Researcher: This site on the CTCK domain of Xenopus tropicalis Cerberus is mostly beta strand, with greasy side chains among polar ones. How does a nanobody cover the grease while satisfying the backbone and charges beside it?

The target: CKTLPFTQNIVHENCDRMVIQNNLCFGKCISLHVPNQQDRRNTCAHCLPSKFTLNHLALNCTGSNNVVKVVMMVEECACEAHKNN

The starting nanobody: QVQLVESGGGLVQAGDSLRVSCAGSGFTFRFLVMGWFRQAPGKEREFVASILPDGSTKYADSVRGRFTISRDNAESMMYLQMNSLKPEDTAVYYCAATRLADGYNVNITEMDYWGQGTQVTVSS

The two are predicted to dock like this:
Amino acid sequence: CKTLPFTQNIVHENCDRMVIQNNLCFGKCISLHVPNQQDRRNTCAHCLPSKFTLNHLALNCTGSNNVVKVVMMVEECACEAHKNN
Amino acid sequence: QVQLVESGGGLVQAGDSLRVSCAGSGFTFRFLVMGWFRQAPGKEREFVASILPDGSTKYADSVRGRFTISRDNAESMMYLQMNSLKPEDTAVYYCAATRLADGYNVNITEMDYWGQGTQVTVSS
């Protein structure tokens, strides 16, 4: 489980497209299912952001509308276990 | 994909405190933008509070200083602590969420996922 660089398009109606460089999370994680357990012991690991920041992007738009979009900027990824029901 | 269930509503007297809760589902809960909205009888639904994945918050002017939004990502819960309640706070309170996806527009508090609502009634 690791970061993979990608180009992300930030779009909004009546605004110029903004292109940013970001990371996505990619890779294998394990899952665990304990037979005859209801929902307490089952886990499913997902490759998810473990470190990120929020970026506030001011879009260049026509008219008087101010558009600020908050985007998650992924810095690190890790397998995160979550209990299944 | 995202399911939201409110609880903790009820009848209280003016000046009382009440905490409503929102239980979320899914392994991406901690990445959601979350918030509370309310709708009084015969009125339009209005924004109450929001909380971003980094914990930053925003409040409507009518509740600032009295209400506190919080989240517990480990338990997939969001809360609204309501202090110094007034009869004007009487409404159905809705938990709401959206993904950041290709960007969250902070100027328009639009939410994709909604709970069923919980009634809060404040008597004088």
């Amino acid at each position: 489980c690791k970061t993979l660089p990608f180009t992300q398009n930030i779009v909004h109606e009546n605004c110029d497209r903004m292109v940013i460089q970001n990371n996505l999370c990619f890779g294998k994680c394990i899952s665990l299912h304990v037979p005859n357990q209801q929902d307490r012991r089952n886990t499913c690991a997902h490759c998810l952001p473990s470190k990120f920041t929020l970026n506030h992007l001011a879009l260049n738009c026509t008219g008087s509308n101010n558009v600020v979009k908050v985007v998650m900027m992924v810095e690190e990824c890790a397998c995160e276990a979550h209990k299944n029901n | 994909q995202v399911q939201l269930v409110e609880s903790g509503g009820g009848l209280v007297q003016a000046g009382d405190s009440l905490r409503v809760s929102c239980a979320g589902s899914g392994f991406t809960f901690r990445f959601l933008v979350m918030g509370w909205f309310r709708q009084a009888p015969g009125k339009e639904r209005e924004f109450v509070a929001s909380i971003l994945p980094d914990g930053s918050t925003k409040y409507a002017d009518s509740v600032r200083g009295r209400f506190t939004i919080s989240r517990d990502n480990a338990e997939s819960m969001m809360y609204l602590q309501m202090n110094s309640l007034k009869p004007e706070d009487t409404a159905v309170y809705y938990c709401a969420a959206t993904r950041l996806a290709d960007g969250y527009n902070v100027n328009i508090t639009e939410m994709d996922y909604w709970g069923q609502g919980t009634q809060v009634t404040v008597s004088s």

Modeller: The structures and binding changes here are computational predictions, not observations. Numbering runs sequentially along each chain, not by an antibody scheme.

In the starting baseline, CDR1 lays Phe27 against the target's His46, Leu48 and His82, and Phe31 against its Leu48, Pro49, Phe52 and Met72. In CDR2, Leu52 and Asp54 meet target Leu54, and Pro53 meets target Phe52. In CDR3, Tyr104 and Val106 pair backbones with target Val70 and Val68.

Researcher: Do phenylalanine 27 to leucine, arginine 30 to tyrosine and asparagine 105 to methionine give the target a stronger partner?

Modeller: No, a far weaker one is predicted, with no reliable placement. Arg30 had a salt bridge to target Glu80 and a hydrogen bond to the target's Pro49 backbone. Tyrosine cannot supply that charge, but the other swaps may share the blame.

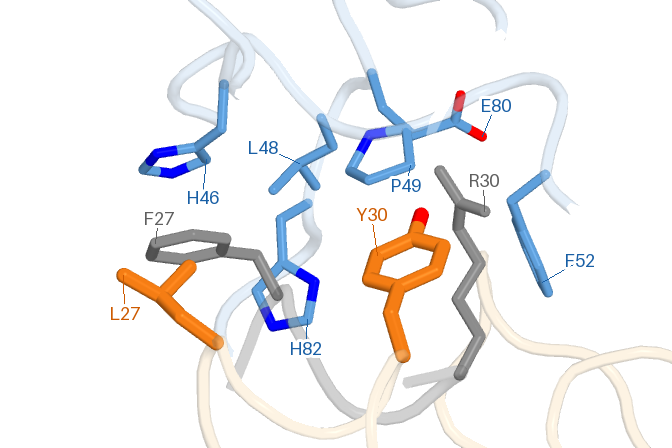
Arginine 30 to tyrosine and phenylalanine 27 to leucine near target His46, Leu48, Pro49 and Glu80, with old side chains gray, new ones orange and target residues blue. The close-ups each come from a single predicted structure, whose polar contacts are dashed; a bond that most other predictions lack is treated as absent in the text.

Researcher: Do glycine 26 to alanine, arginine 30 to glutamate and proline 53 to phenylalanine make association less stable?

Modeller: Yes, far less stable in the model, which again finds no trustworthy pose. Glutamate might repel target Glu80, and phenylalanine might crowd target Phe52, but neither is tested alone.

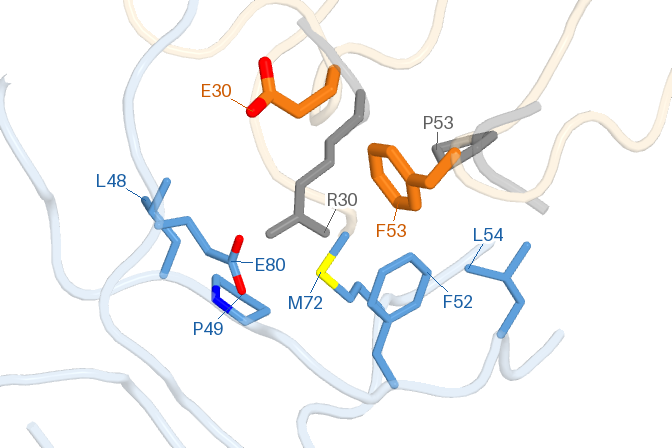
Arginine 30 to glutamate and proline 53 to phenylalanine near target Pro49, Phe52 and Glu80.

Researcher: Would a mutant with aspartate 102, glycine 103 and tyrosine 104 all changed to asparagine be preferred?

Modeller: No, the baseline is predicted to bind better. Position 104 loses its backbone bond to target Val70, and Asn107 its bond to the target's Asn66 backbone, suggesting that CDR3 sits differently.

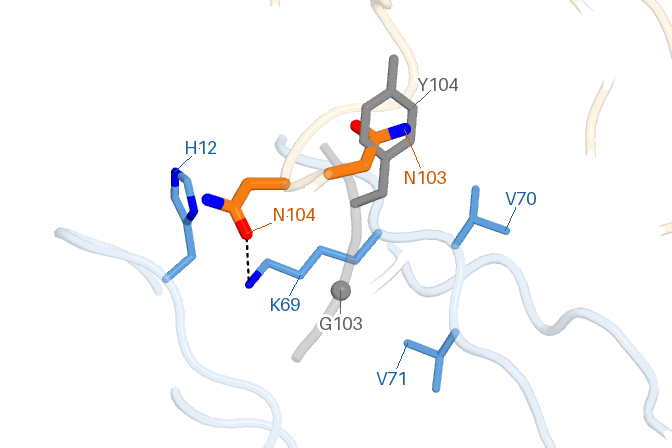
Tyrosine 104 and glycine 103 to asparagine near target His12, Lys69 and Val70.

Researcher: Is glycine 103 to glutamine a gain, a loss or neutral?

Modeller: A predicted loss. The nanobody's Tyr104 now leans on target His12 and Lys69, but the backbone pairing with target Val70 and Val68 disappears. Glycine hardly contacts the target, so it probably matters by permitting the loop's shape.

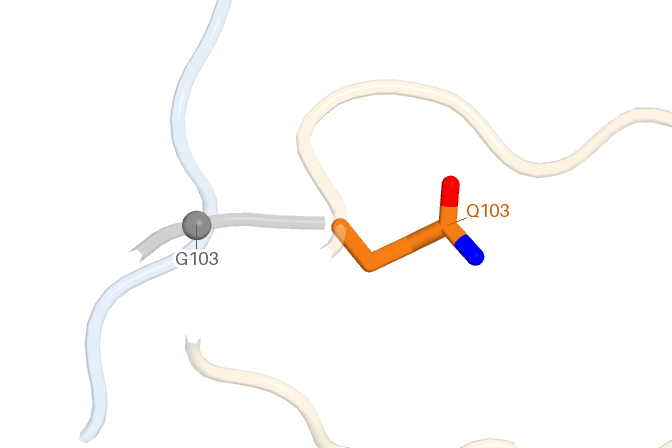
Glycine 103 to glutamine, with the old binder laid onto the new pose.

Researcher: Verdict on phenylalanine 27 to arginine, phenylalanine 31 to tyrosine and leucine 100 to glycine?

Modeller: Detrimental, as modelled. Arg27 gains a hydrogen bond to target His46, and Tyr31 one to the target's Pro49 backbone. But Gly100 gives up leucine's cover of target Val70 and Met72, and CDR3 loses its bonds to target Val68 and Asn66. Those losses may outweigh the additions.

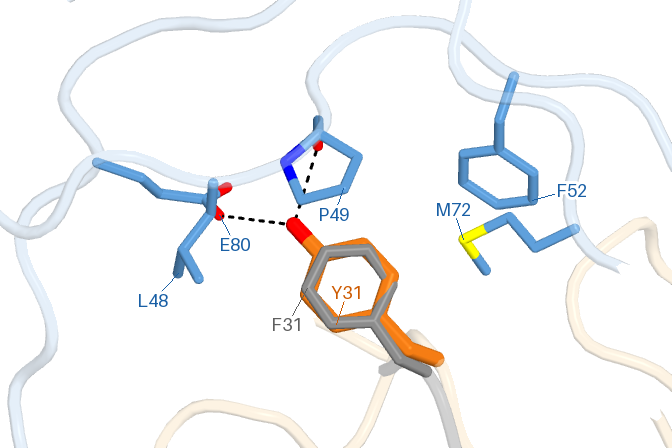
Phenylalanine 31 to tyrosine near target Leu48, Pro49, Phe52 and Met72.

Researcher: Does leucine 52 to methionine make a stronger partner?

Modeller: No, an equivalent one is predicted. Methionine keeps target Leu54 and also reaches Val70, so either flexible or branched grease seems to serve. The baseline keeps leucine.

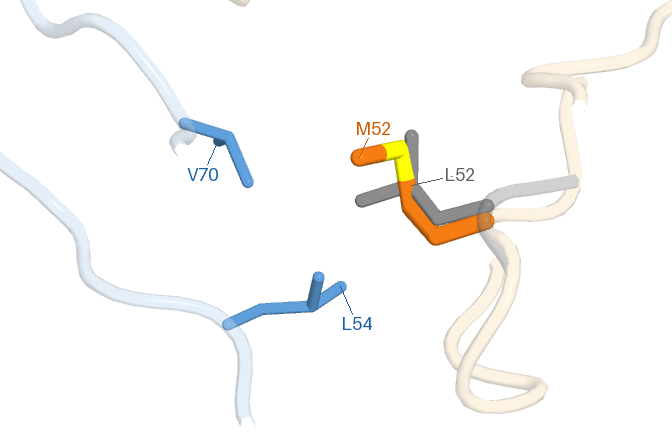
Leucine 52 to methionine near target Leu54 and Val70.

Researcher: Does leucine 100 to tryptophan destabilize the complex?

Modeller: Yes, computed stability falls, although the ring adds target Leu54 and Val71 to leucine's Val70 and Met72. The contacts don't explain this; the ring may simply fit awkwardly.

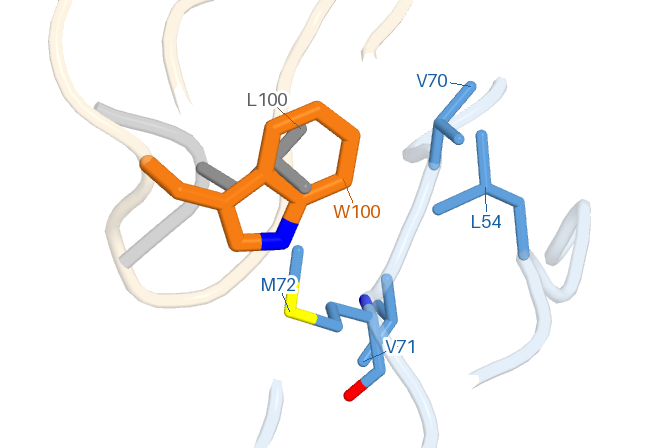
Leucine 100 to tryptophan near target Leu54, Val70, Val71 and Met72.

Researcher: Would phenylalanine 27 to leucine with glycine 103 to proline beat the baseline?

Modeller: No, predicted binding is worse. Leu27 retains phenylalanine's partners, but the pose shifts and CDR3 loses its hydrogen bonds to target Val70, Val68 and Asn66. Rigid proline is the likelier cause, given the glutamine result.

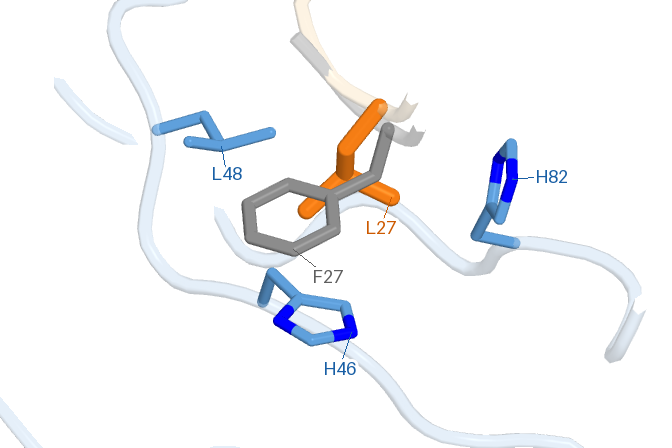
Phenylalanine 27 to leucine near target His46, Leu48 and His82.

Researcher: How would you label threonine 28 to alanine with phenylalanine 31 to leucine?

Modeller: A predicted gain, and both swaps enter the baseline. Leu31 still covers target Pro49, Phe52 and Met72, while Ala28 grazes target Leu48, which threonine did not. The nanobody's Pro53 now reaches target Met72, so smaller side chains may let the loops settle closer.

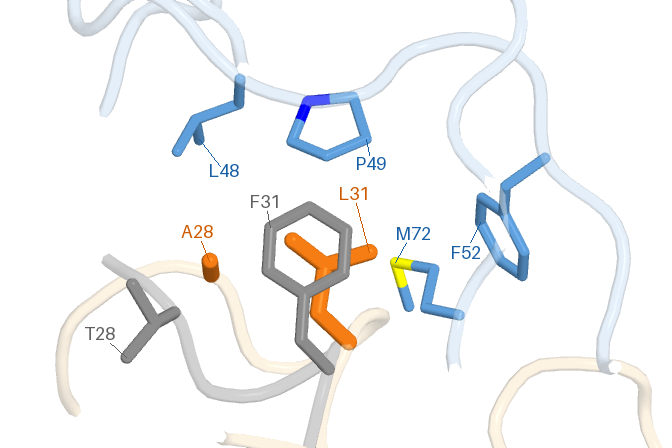
Phenylalanine 31 to leucine and threonine 28 to alanine near target Leu48, Pro49, Phe52 and Met72.

Researcher: Your verdict on arginine 30 to serine, proline 53 to tryptophan and threonine 109 to phenylalanine?

Modeller: Severely detrimental in the prediction, with no dependable pose. Serine cannot replace the salt bridge to target Glu80, and tryptophan may overfill proline's space by target Phe52 and Met72. Their effects cannot be separated.

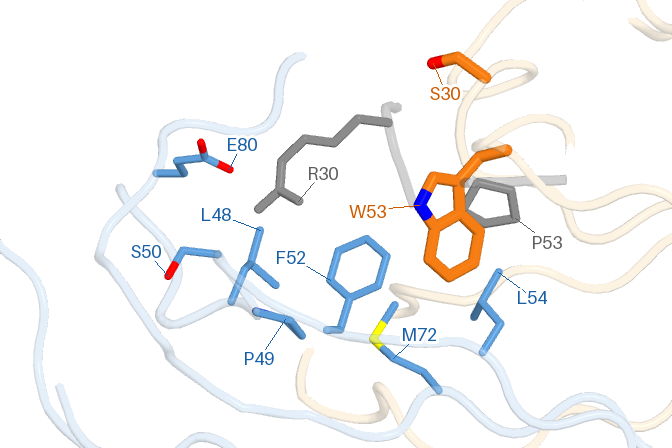
Proline 53 to tryptophan and arginine 30 to serine near target Phe52, Met72 and Glu80.

Researcher: Do glycine 26 to phenylalanine and aspartate 54 to glutamate give a stronger partner?

Modeller: No, a comparable one in the model, so the baseline stands. Glu54 still rests against target Leu54. Position 26 loses a backbone bond to target His82, while the nanobody's Ala101 gains one to target Gln8, perhaps an even trade.

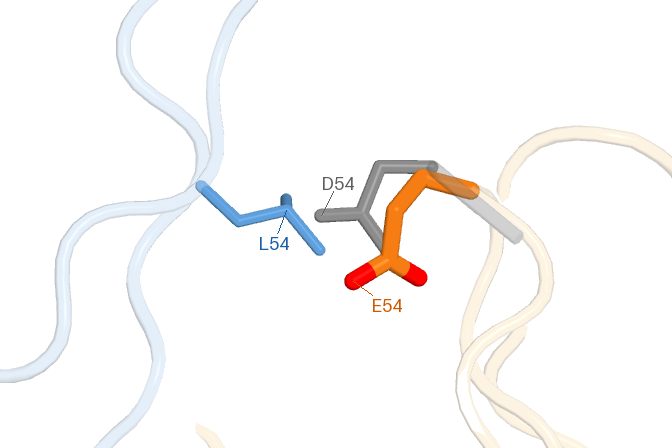
Aspartate 54 to glutamate beside target Leu54.

Researcher: Does isoleucine 108 to asparagine make association less stable?

Modeller: No, predicted stability is about the same. Neither side chain holds a lasting contact with the target, and the baseline is unchanged.

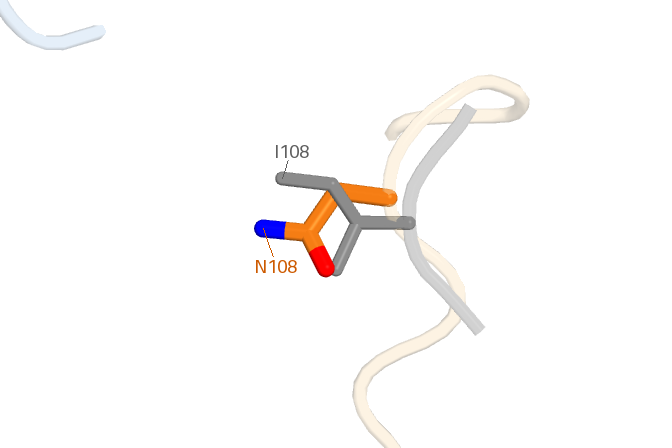
Isoleucine 108 to asparagine, with no target residue close enough to draw.

Researcher: Would aspartate 54 to tyrosine, asparagine 105 to tyrosine and valine 106 to tryptophan be preferred?

Modeller: No, the baseline is expected to bind far better. Tyr54 moves from target Leu54 to Phe52, and Tyr105 lies against target His12, Val67 and Lys69. However, Trp106 loses valine's backbone bond and close fit to target Val68. The added bulk plausibly spoils strand pairing.

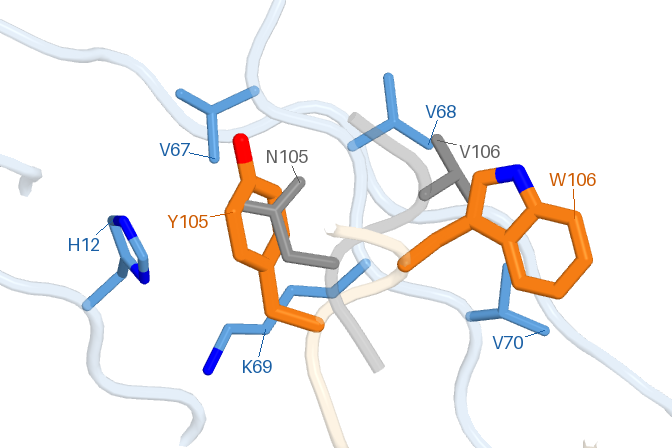
Asparagine 105 to tyrosine and valine 106 to tryptophan near target His12, Val67, Val68 and Lys69.

Researcher: Gain, loss or neutral for glycine 26 to serine, phenylalanine 27 to threonine and aspartate 102 to phenylalanine?

Modeller: Neutral by prediction, so none is kept. Thr27 holds target His46 but not Leu48, Ser26 loses the bond to target His82, and Phe102 only skims target Lys69. A new hydrogen bond from the nanobody's Ser25 to target Asn84 may compensate.

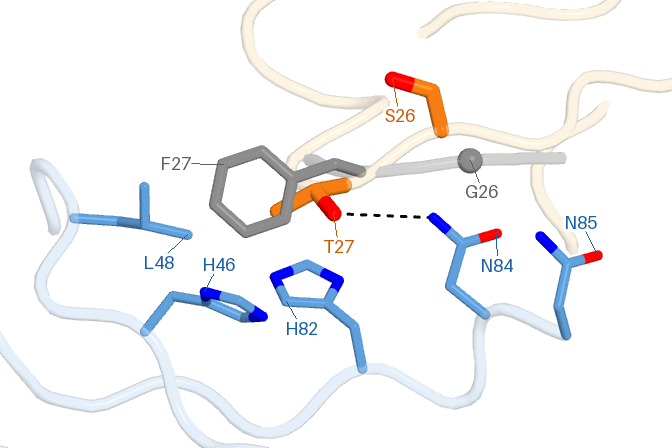
Phenylalanine 27 to threonine and glycine 26 to serine near target His46, Leu48, His82 and Asn84.

Researcher: Verdict on glycine 26 to asparagine, alanine 101 to glycine and isoleucine 108 to asparagine?

Modeller: Beneficial, as computed, and all three join the baseline. Where alanine only brushed target Gln8, the Gly101 backbone now hydrogen bonds to it, as does the nanobody's Asp102. Asn26 loses the bond to target His82, and the swap at 108 was neutral alone. Added flexibility at 101 is a plausible cause, though not isolated.

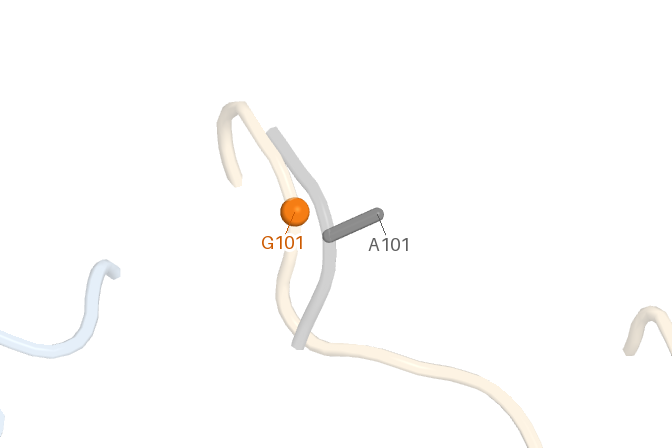
Alanine 101 to glycine, with no target residue close enough to draw.

Researcher: Does returning leucine 31 to phenylalanine make a stronger partner?

Modeller: No, a weaker one is predicted. Both side chains meet target Leu48, Pro49, Phe52 and Met72, but with the ring, Pro53 loses target Met72 and Gly101 its bond to target Gln8. This single swap supports leucine, perhaps because it leaves neighbouring loops more room.

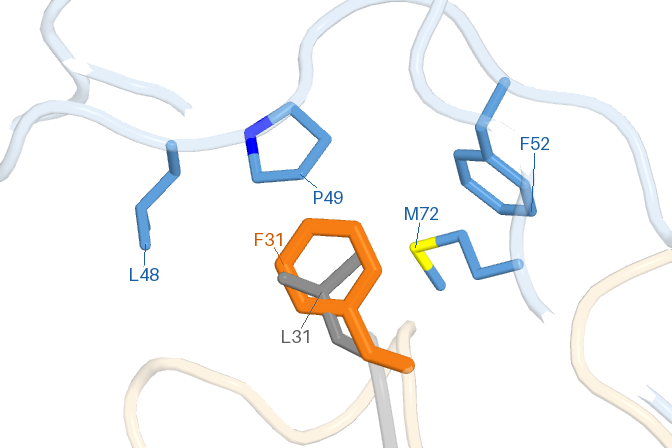
Leucine 31 to phenylalanine near target Leu48, Pro49, Phe52 and Met72.

Researcher: Does threonine 109 to proline destabilize association?

Modeller: No, modelled association becomes more stable, and proline enters the baseline. Neither residue steadily contacts the target, yet the nanobody's Tyr104 and Val106 now press against target Val70. Proline may brace CDR3 in a suitable shape.

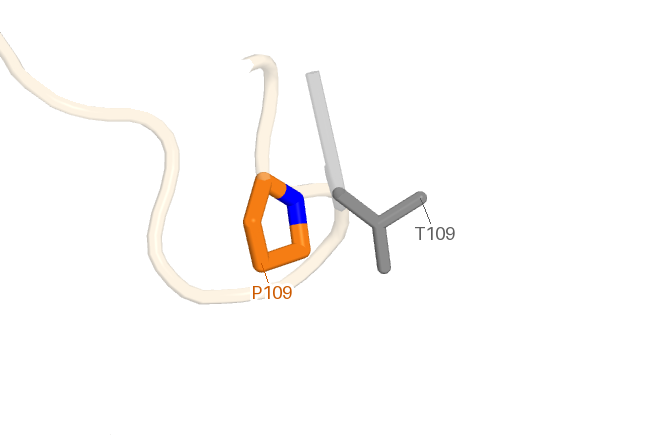
Threonine 109 to proline, with no target residue close enough to draw.

Researcher: Would leucine 100 to tryptophan, glycine 103 to tryptophan and asparagine 107 to glutamine be preferred?

Modeller: No, predicted binding is far worse. Trp103 makes a backbone bond with target Val70, but the pose shifts. Trp100 leaves target Val70 and Met72, Gln107 lets go of target Asn66, and the bonds to target Gln8 vanish. The loop probably cannot seat this much bulk.

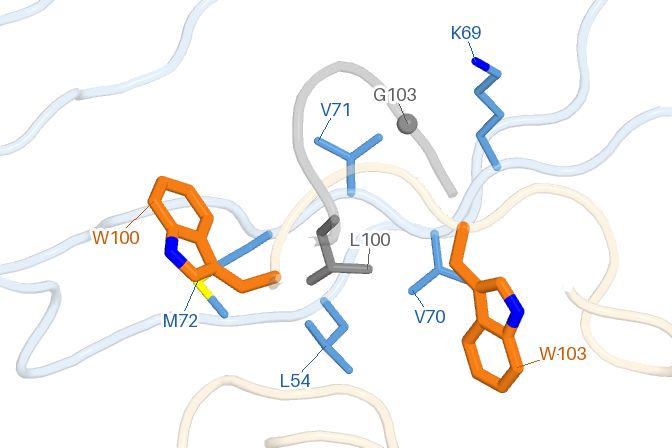
Leucine 100 and glycine 103 to tryptophan near target Leu54, Lys69, Val70 and Met72.

Researcher: Which design is best overall?

Modeller: The baseline carrying Asn26, Ala28, Leu31, Gly101, Asn108 and Pro109. It is predicted to bind far better than the start, with a confidently modelled interface.

Its sequence: QVQLVESGGGLVQAGDSLRVSCAGSNFAFRLLVMGWFRQAPGKEREFVASILPDGSTKYADSVRGRFTISRDNAESMMYLQMNSLKPEDTAVYYCAATRLGDGYNVNNPEMDYWGQGTQVTVSS

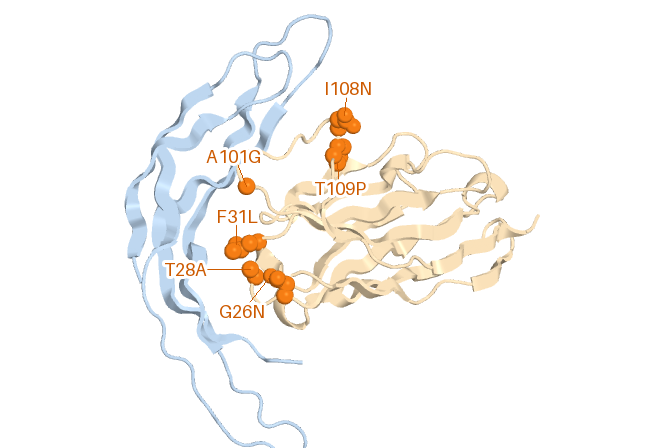
The final complex, with the target pale blue, the nanobody pale orange and side chains that differ from the start as orange spheres.

Researcher: What does this target want from a binder?

Modeller: The predictions favor modest hydrophobic side chains on its greasy surface: Leu31 and Pro53 over target Phe52 and Met72, Leu100 over target Val70 and Met72, and leucine or methionine at 52 by target Leu54. They favor keeping Arg30 opposite target Glu80, although it was never swapped alone.

They also favor a CDR3 shaped for hydrogen bonding: Tyr104 and Val106 pairing with the target's Val70 and Val68 backbone, Asn107 reaching target Asn66, and Gly101 and Asp102 meeting target Gln8. Gly103 and Pro109 appear to support that shape, while nanobody positions 26 and 108 look tolerant.

They argue against replacing Gly103 and against large rings at 31 and 100, and less certainly at 53 and 106. Extra contacts bring no predicted benefit in the mutants that lose backbone pairing.